Target, a HIT family protein from Actinomycetes: MGSVFSAIINGDLPGRFVWEDEDVVAFLTIAPITQGHTLIVPRKEVDHWQEVDGELWTKVMDVARIVGQAVRPAFDAPRAGLLIAGLEVPHLHVHVFPAYDLGDFNISNANPDPSQESQDDAMTKLRGALRDLGYANNVPD

Starting nanobody binder, numbered sequentially along the chain: DVQLQASGGGSVQAGGSLRLSCVASQNLDFFLTVGWYRQVPGSQRERVALIYLTRPFYAGSVEGRFTISRDNAKNSIYLQMNNLKPEDSAVYYCRAGNADEYWGQGTQVTVSS

In silico complex, binder last:
């Protein structure tokens, strides 16, 4: 009954996770704008970001910030991009991705068919960067 | 396991049309992506059209001529192919997936001059 993201979180569908805690997960999108494009998702199925409980909102955005700290060194990017759209999946997800130019903020430029090798490489790099930042306890093995 | 069965291929003259169908054994609501790929012998399989969530993506060579759609109520993925060209001749495979992927066995499209 839940969203596709709830199915990924529950393990009913596969995902490439880079962060797990009690309230929040992060996993790679299967349609990245840039390599390393990550979704930060609360386990609780909430829809509109502006209506989420304030404590949960803070936890989601703190994970987004931490993932943003990882994406820059992991992919040698000048910026970490951050956006919320919410028009397709009614389950809050914050996009965090390496940003190299303004065109990277156009979701229509996503690659809907990245190679499995590229996605595995991105997961390895992000997990490594998150561990190097001191968050090993939240990074899946 | 998910099974996909593609159909609708055939022979057609250049400028003609075909509609491919792909029926899934499971509910298509479980898949973030659905799509059509094609392969000519000796080459790698290439993307023709794909829907991620609500967004369609087309190979440049087919844009404006082909239309992908999905009907989740019928567990079906469609590819409407118009103004067909000889270079569109290939085996067409449907695909559905998330981080994993499932493939149909393919349907032959042959376009003659």
């Amino acid at each position: 009954m839940g969203s596709v993201f709830s199915a990924i979180i529950n393990g009913d569908l596969p995902g490439r996770f880079v962060w797990e805690d009690e309230d929040v997960v992060a996993f790679l999108t299967i349609a990245p704008i840039t390599q390393g494009h990550t979704l930060i998702v609360p386990r609780k199925e909430v829809d509109h970001w502006q209506e989420v409980d304030g404590e949960l909102w803070t936890k989601v955005m703190d994970v987004a910030r931490i993932v943003g700290q990882a994406v820059r060194p992991a992919f040698d990017a000048p910026r970490a991009g951050l956006l919320i759209a919410g028009l397709e999946v009614p389950h809050l997800h914050v996009h965090v991705f390496p940003a190299y130019d303004l065109g990277d903020f156009n979701i229509s430029n996503a690659n809907p068919d990245p190679s499995q090798e590229s996605q595995d490489d991105a997961m390895t790099k992000l997990r490594g960067a998150l561990r190097d930042l001191g968050y090993a306890n939240n990074v899946p093995d | 396991d998910v099974q996909l069965q593609a159909s609708g291929g055939g022979s057609v003259q250049a400028g003609g049309s075909l509609r491919l169908s792909c029926v899934a054994s499971q509910n298509l609501d479980f898949f973030l992506t659905v799509g059509w790929y094609r392969q000519v012998p000796g080459s790698q399989r290439e993307r023709v059209a794909l829907i991620y969530l609500t967004r369609p993506f087309y190979a440049g060579s087919v844009e404006g001529r082909f239309t992908i759609s999905r009907d989740n109520a019928k567990n079906s993925i469609y590819l409407q192919m118009n103004n067909l060209k000889p270079e569109d001749s290939a085996v067409y495979y449907c695909r559905a997936g998330n981080a994993d992927e499932y493939w149909g066995q393919g349907t032959q499209v042959t376009v003659s001059s």

All structures, and the binding outcomes drawn from them, were computed rather than measured.

## Design 1: F30G+R55K

Binder F30 grazed target L13, while R55 lay against target E88 and I107, forming a salt bridge with the former and a hydrogen bond to the latter's backbone. The predicted effect on binding was strongly unfavorable, and the starting design remained the incumbent. The variant could not be placed reliably. Lysine keeps the charge but may not bridge both partners as arginine did, and glycine may have loosened CDR1.

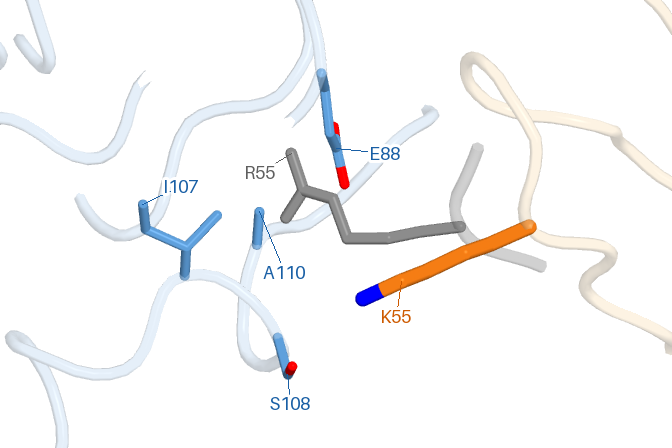
R55K near target E88 and I107, with the old side chain gray, the new one orange and target residues blue. Only one of the repeated predictions is pictured each time, with dashes for its possible hydrogen bonds; the text goes by what most predictions agree on, which may be fewer bonds.

## Design 2: F30L+Y52Q+N98S

Binder Y52 rested on target I30 and A31 and hydrogen-bonded to T29, whereas F30 and N98 only brushed the target. With these substitutions, the binder was predicted to hold far less firmly. No dependable complex emerged. Losing the aromatic cover over target I30 was a plausible cause, though it was not isolated.

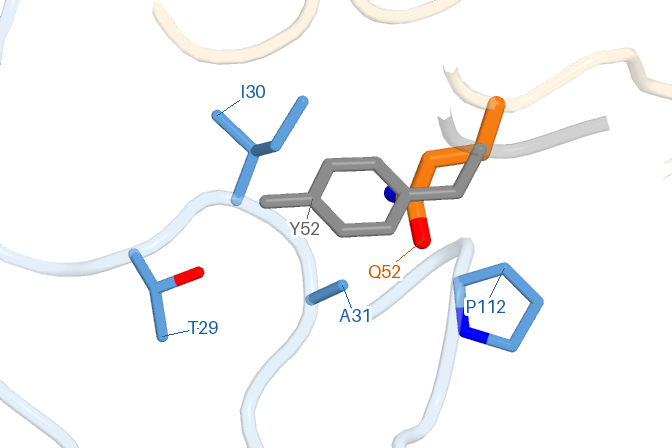
Y52Q beside target T29, I30 and A31.

## Design 3: L53S+N98I

Binder L53 lay against target E88 and V89, and N98 grazed L13 and I30. Incorporating the pair was expected to reduce affinity sharply. The binding mode became uncertain, perhaps because a small polar serine could not replace leucine against target V89.

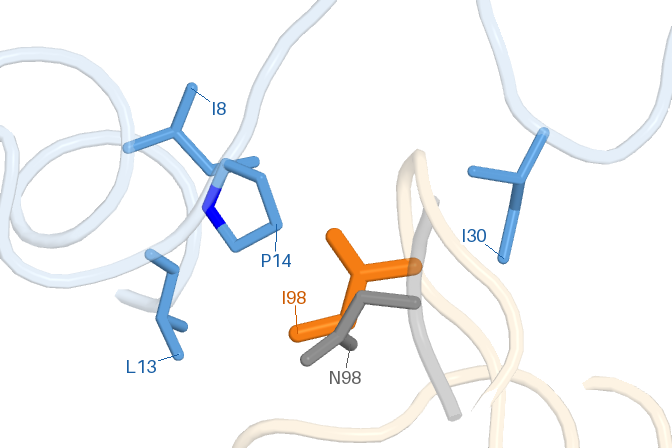
N98I near target L13, P14 and I30.

## Design 4: T33S+L50I+F57Y

Binder L50 and F57 both rested on target P112, and T33 lightly touched I30 and P112. The variant was predicted to associate more readily and became the incumbent. I50 reached target D113 as well as P112, while S33 and Y57 kept their predecessors' contacts. These conservative substitutions may have refined the fit around the proline, but none could be credited alone.

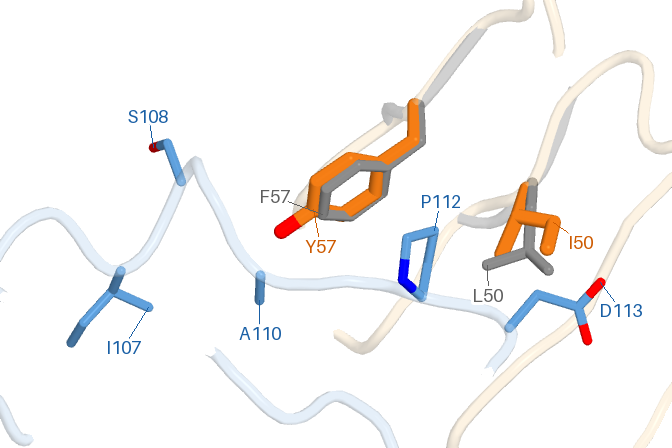
F57Y and L50I around target P112 and D113.

## Design 5: T54M+R55L+Y57E

Binder T54 hydrogen-bonded to target E88 through both backbone and side chain, R55 engaged E88 and the I107 backbone, and Y57 covered P112. The variant was predicted to be strongly affinity-lowering and was dropped. Its placement was unresolved, probably because it removed both polar side chains serving E88 and put an acid where a ring had met the proline.

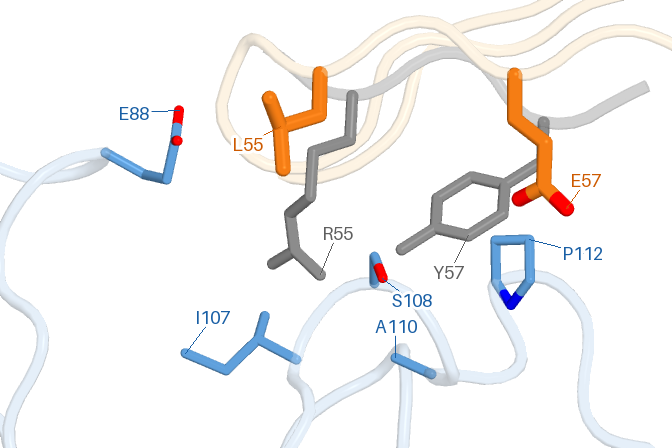
R55L and Y57E near target E88, I107 and P112.

## Design 6: I50V+P56T

Binder I50 touched target P112 and D113, while P56 made no lasting contact. The computed effect on binding was favorable, making this the incumbent. V50 touched only P112, and T56 stayed off the target. In CDR3, A99 gained a backbone hydrogen bond to target R16, and E101 settled against Q116. The Y52 bond to target T29 and a salt bridge from R95 to target D113 were lost. A small shift in seating may have helped, but the local contacts did not explain the gain.

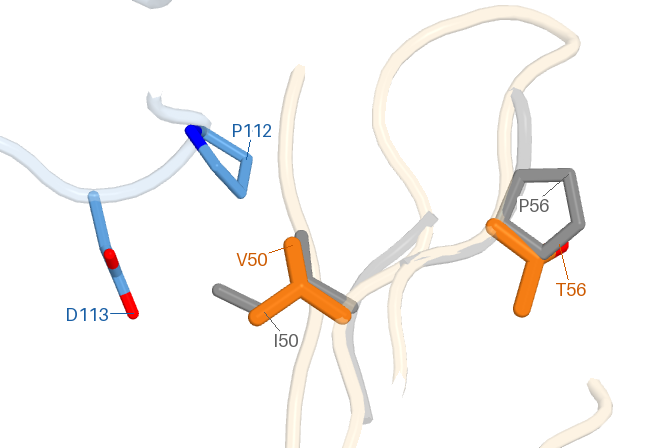
I50V and P56T, shown with target P112 and D113.

## Design 7: L32V+L53Q

Binder L32 lay against target V4 and I30, and L53 against E88 and V89. With both replaced, the modelled binder held the target far less firmly. No reliable arrangement was found. Shortening one leucine and making the other polar probably weakened two hydrophobic contacts at once.

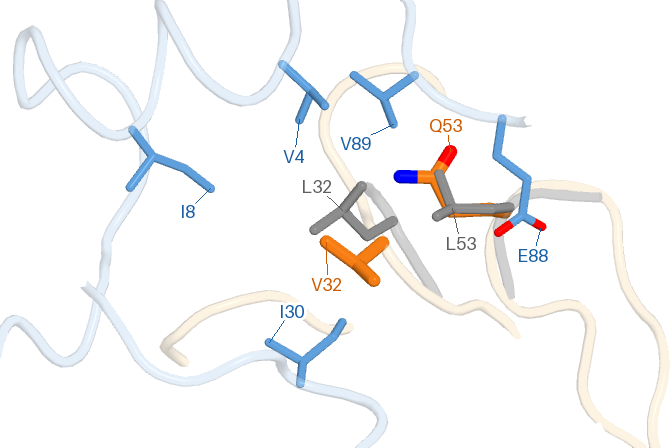
L53Q and L32V, laid onto the earlier design's pose, near target V4, I30, E88 and V89.

## Design 8: F30R+G97R

Binder F30 and G97 only skimmed target L13 and I30, respectively. Incorporating two arginines left predicted affinity about unchanged, and the incumbent stayed. R30 rested on L13, while R97 lay against I30 and hydrogen-bonded to the target backbone at I30 and P112. The two bonds lost in design 6 returned, but binder R47 lost one to target N111. The cost of burying charge may have offset the added contacts.

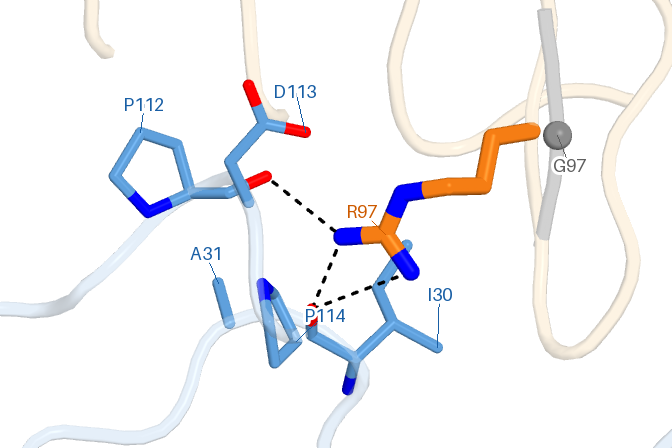
G97R among target I30, P112 and D113.

## Design 9: S33G+Y52G+G97K

Binder Y52 covered target I30 and A31, with S33 and G97 lightly touching I30 and S33 also P112. The variant was predicted to associate far less readily. It had no well-defined position on the target. As in design 2, removing the tyrosine ring was a likely contributor, and two new glycines may have added flexibility.

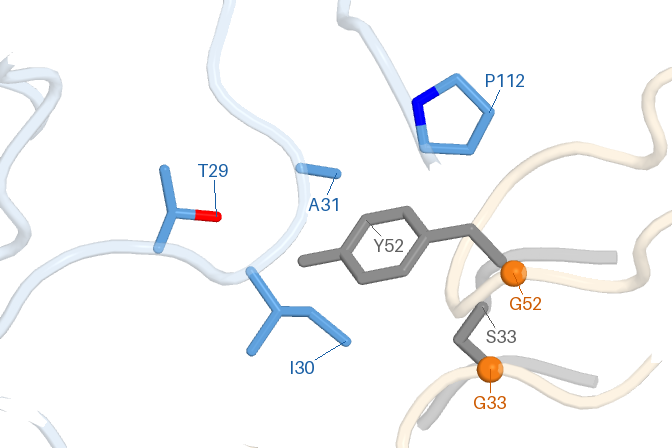
Y52G and S33G near target I30, A31 and P112.

## Design 10: F30R+T56P

Binder F30 grazed target L13, and T56 had no stable partner. The pair was classed as affinity-lowering in the prediction and was not kept. R30 brushed target V4, D12 and L13, and P56 made no steady contact. Since F30R had appeared in a neutral design, the restored proline may have constrained CDR2 unfavorably, though the contacts gave no clear explanation.

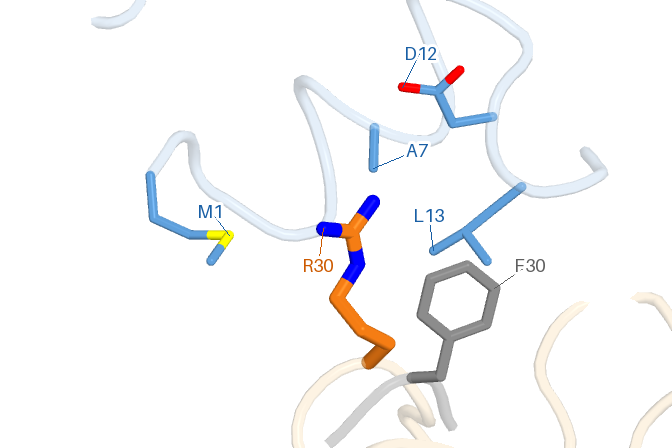
F30R near target D12 and L13.

## Design 11: V50I+L53I

Binder V50 touched target P112, and L53 touched E88 and V89. The predicted effect on binding was unfavorable. I50 regained target D113 and F30 picked up A7, but I53 lost V89. Neighboring T54 lost its backbone bond and close fit to target E88, and R47 its bond to N111. Branching nearer the backbone at position 53 may have displaced this part of CDR2.

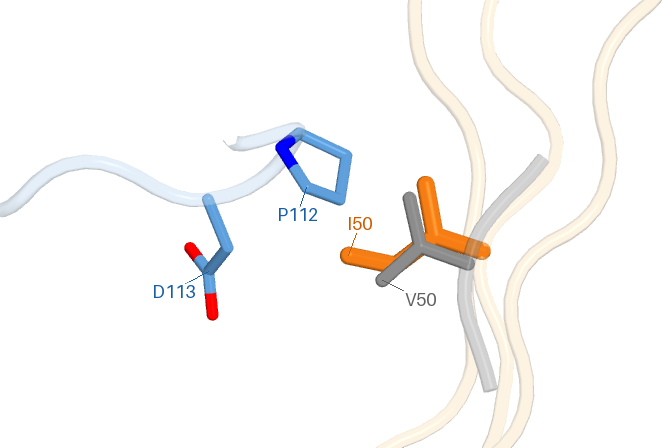
V50I beside target P112 and D113.

## Design 12: Y57W+R95L

Binder Y57 rested on target P112, and R95 lightly touched D113 and Q116. With these substitutions, the binder was expected to hold much less firmly. W57 still met P112, but L95 had no steady contact. Binder Y52 regained target T29, whereas Y37 lost its close fit to D113, A99 its bond to R16 and E101 its contact with Q116. Binder E101 now approached target D113, suggesting repulsion with no replacement positive charge nearby. The bulkier tryptophan may also have contributed.

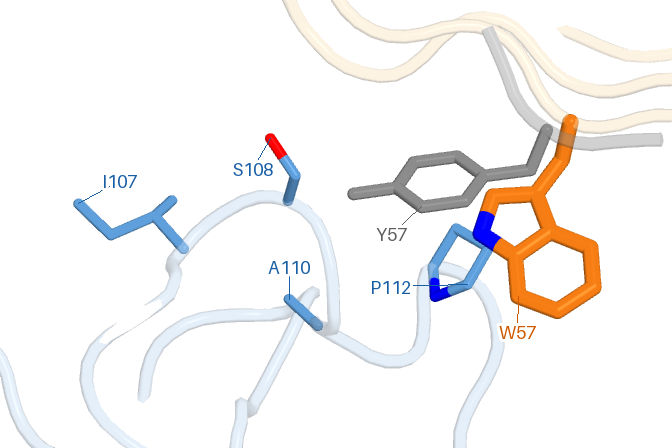
Y57W near target A110 and P112.

## Design 13: A99N+E101A

Binder A99 lay on target P14 and bonded through its backbone to R16, while E101 rested on Q116. Incorporating the pair was computed to reduce affinity greatly. N99 hydrogen-bonded to target P14, R16 and Q116, but A101 made no lasting contact and binder D100 left P14. The new bonds apparently did not compensate for a looser CDR3 fit.

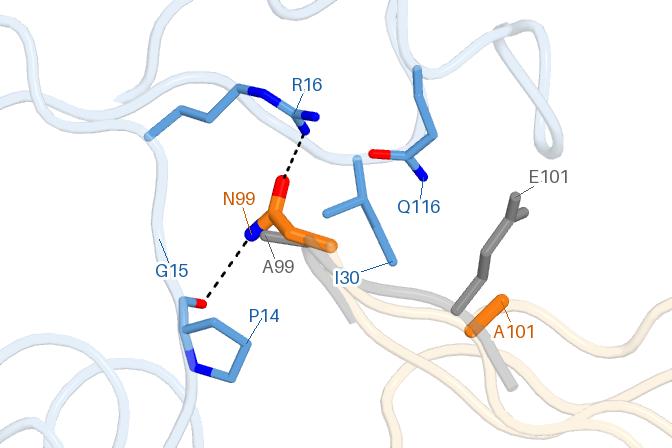
A99N and E101A near target P14, R16 and Q116.

## Design 14: L53Y+R55Y

Binder L53 met target E88 and V89, and R55 linked E88 to the I107 backbone. The variant was predicted to associate much less readily. No credible complex was obtained. Tyrosine could not supply the salt bridge, and two rings may have crowded the site.

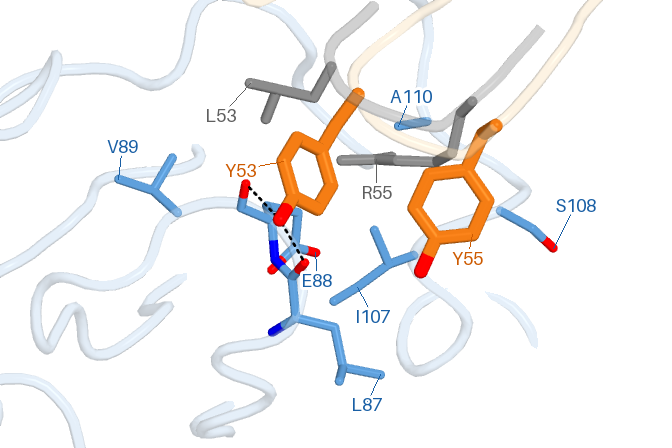
L53Y and R55Y around target E88, V89 and I107.

## Design 15: T54D+A99S

Binder T54 made backbone and side-chain hydrogen bonds to target E88, and A99 contacted P14 and R16. The variant was predicted to be strongly affinity-lowering. D54 kept the backbone bond but lost the other and placed a negative charge beside E88. That repulsion was the likeliest cause, although S99 also changed the interface, adding bonds to target R16 and Q116, and F30 gained target M1.

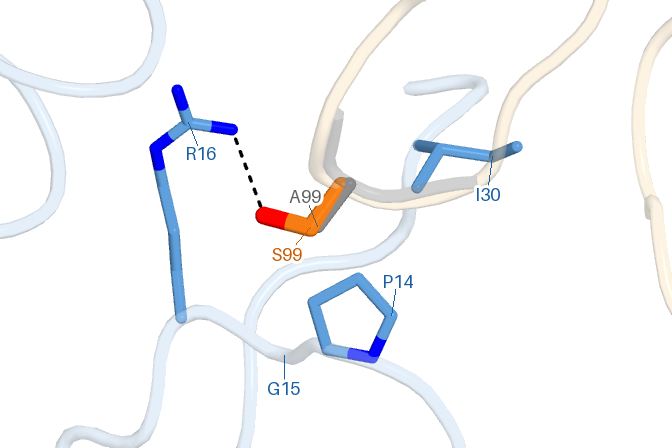
A99S near target P14, G15 and R16.

## Design 16: R95N+G97R

Binder R95 brushed target D113 and Q116, and G97 brushed I30. The predicted effect on binding was favorable, and the variant became the incumbent. N95 had no steady contact, but R97 lay against target D113 and hydrogen-bonded to the P114 backbone, while N98 settled on P14. R97 had engaged different partners in design 8, so removing R95 may have freed room for it while leaving a positive charge near D113.

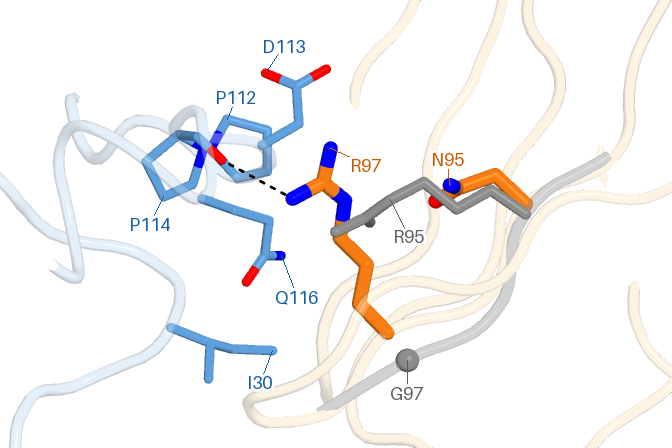
G97R and R95N near target D113, P114 and Q116.

## Final design and target preferences

Design 16 was the best overall, carrying T33S+L50V+P56T+F57Y+R95N+G97R. It was predicted to bind far better than the starting design, with a confidently modelled interface.

Final sequence: DVQLQASGGGSVQAGGSLRLSCVASQNLDFFLSVGWYRQVPGSQRERVAVIYLTRTYYAGSVEGRFTISRDNAKNSIYLQMNNLKPEDSAVYYCNARNADEYWGQGTQVTVSS

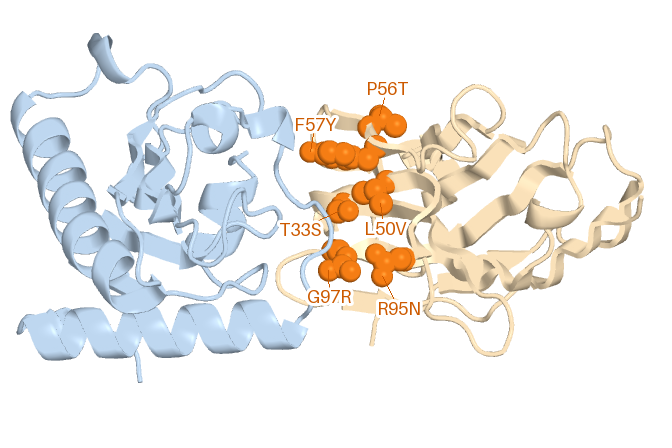
The final complex, with the target pale blue, the binder pale orange and side chains differing from the start as orange spheres.

Substitutions were always combined, so individual preferences were inferred. Around target E88, V89 and I107, the predictions favored binder L53 for hydrophobic contact, T54 as a neutral hydrogen-bond donor and R55 for its salt bridge and backbone bond. Target V4, I30 and A31 were served by the nonpolar surfaces of binder L32 and Y52. Every design that altered one of these five binder residues fared worse.

At target P112, the predictions favored a compact aliphatic residue at binder position 50 and tyrosine at 57, with threonine behind them at 56. Target D113 suited hydrogen-bonding and positive partners, supplied by binder Y37, R47 and R97. Along target P14 to R16 and at Q116, they favored keeping the small A99 with D100 and E101.

The predictions disfavored acids beside target E88 or D113, loss of the ring at binder 52 and loss of R95 without another nearby cation. Extra hydrogen bonds alone did not signal a better design.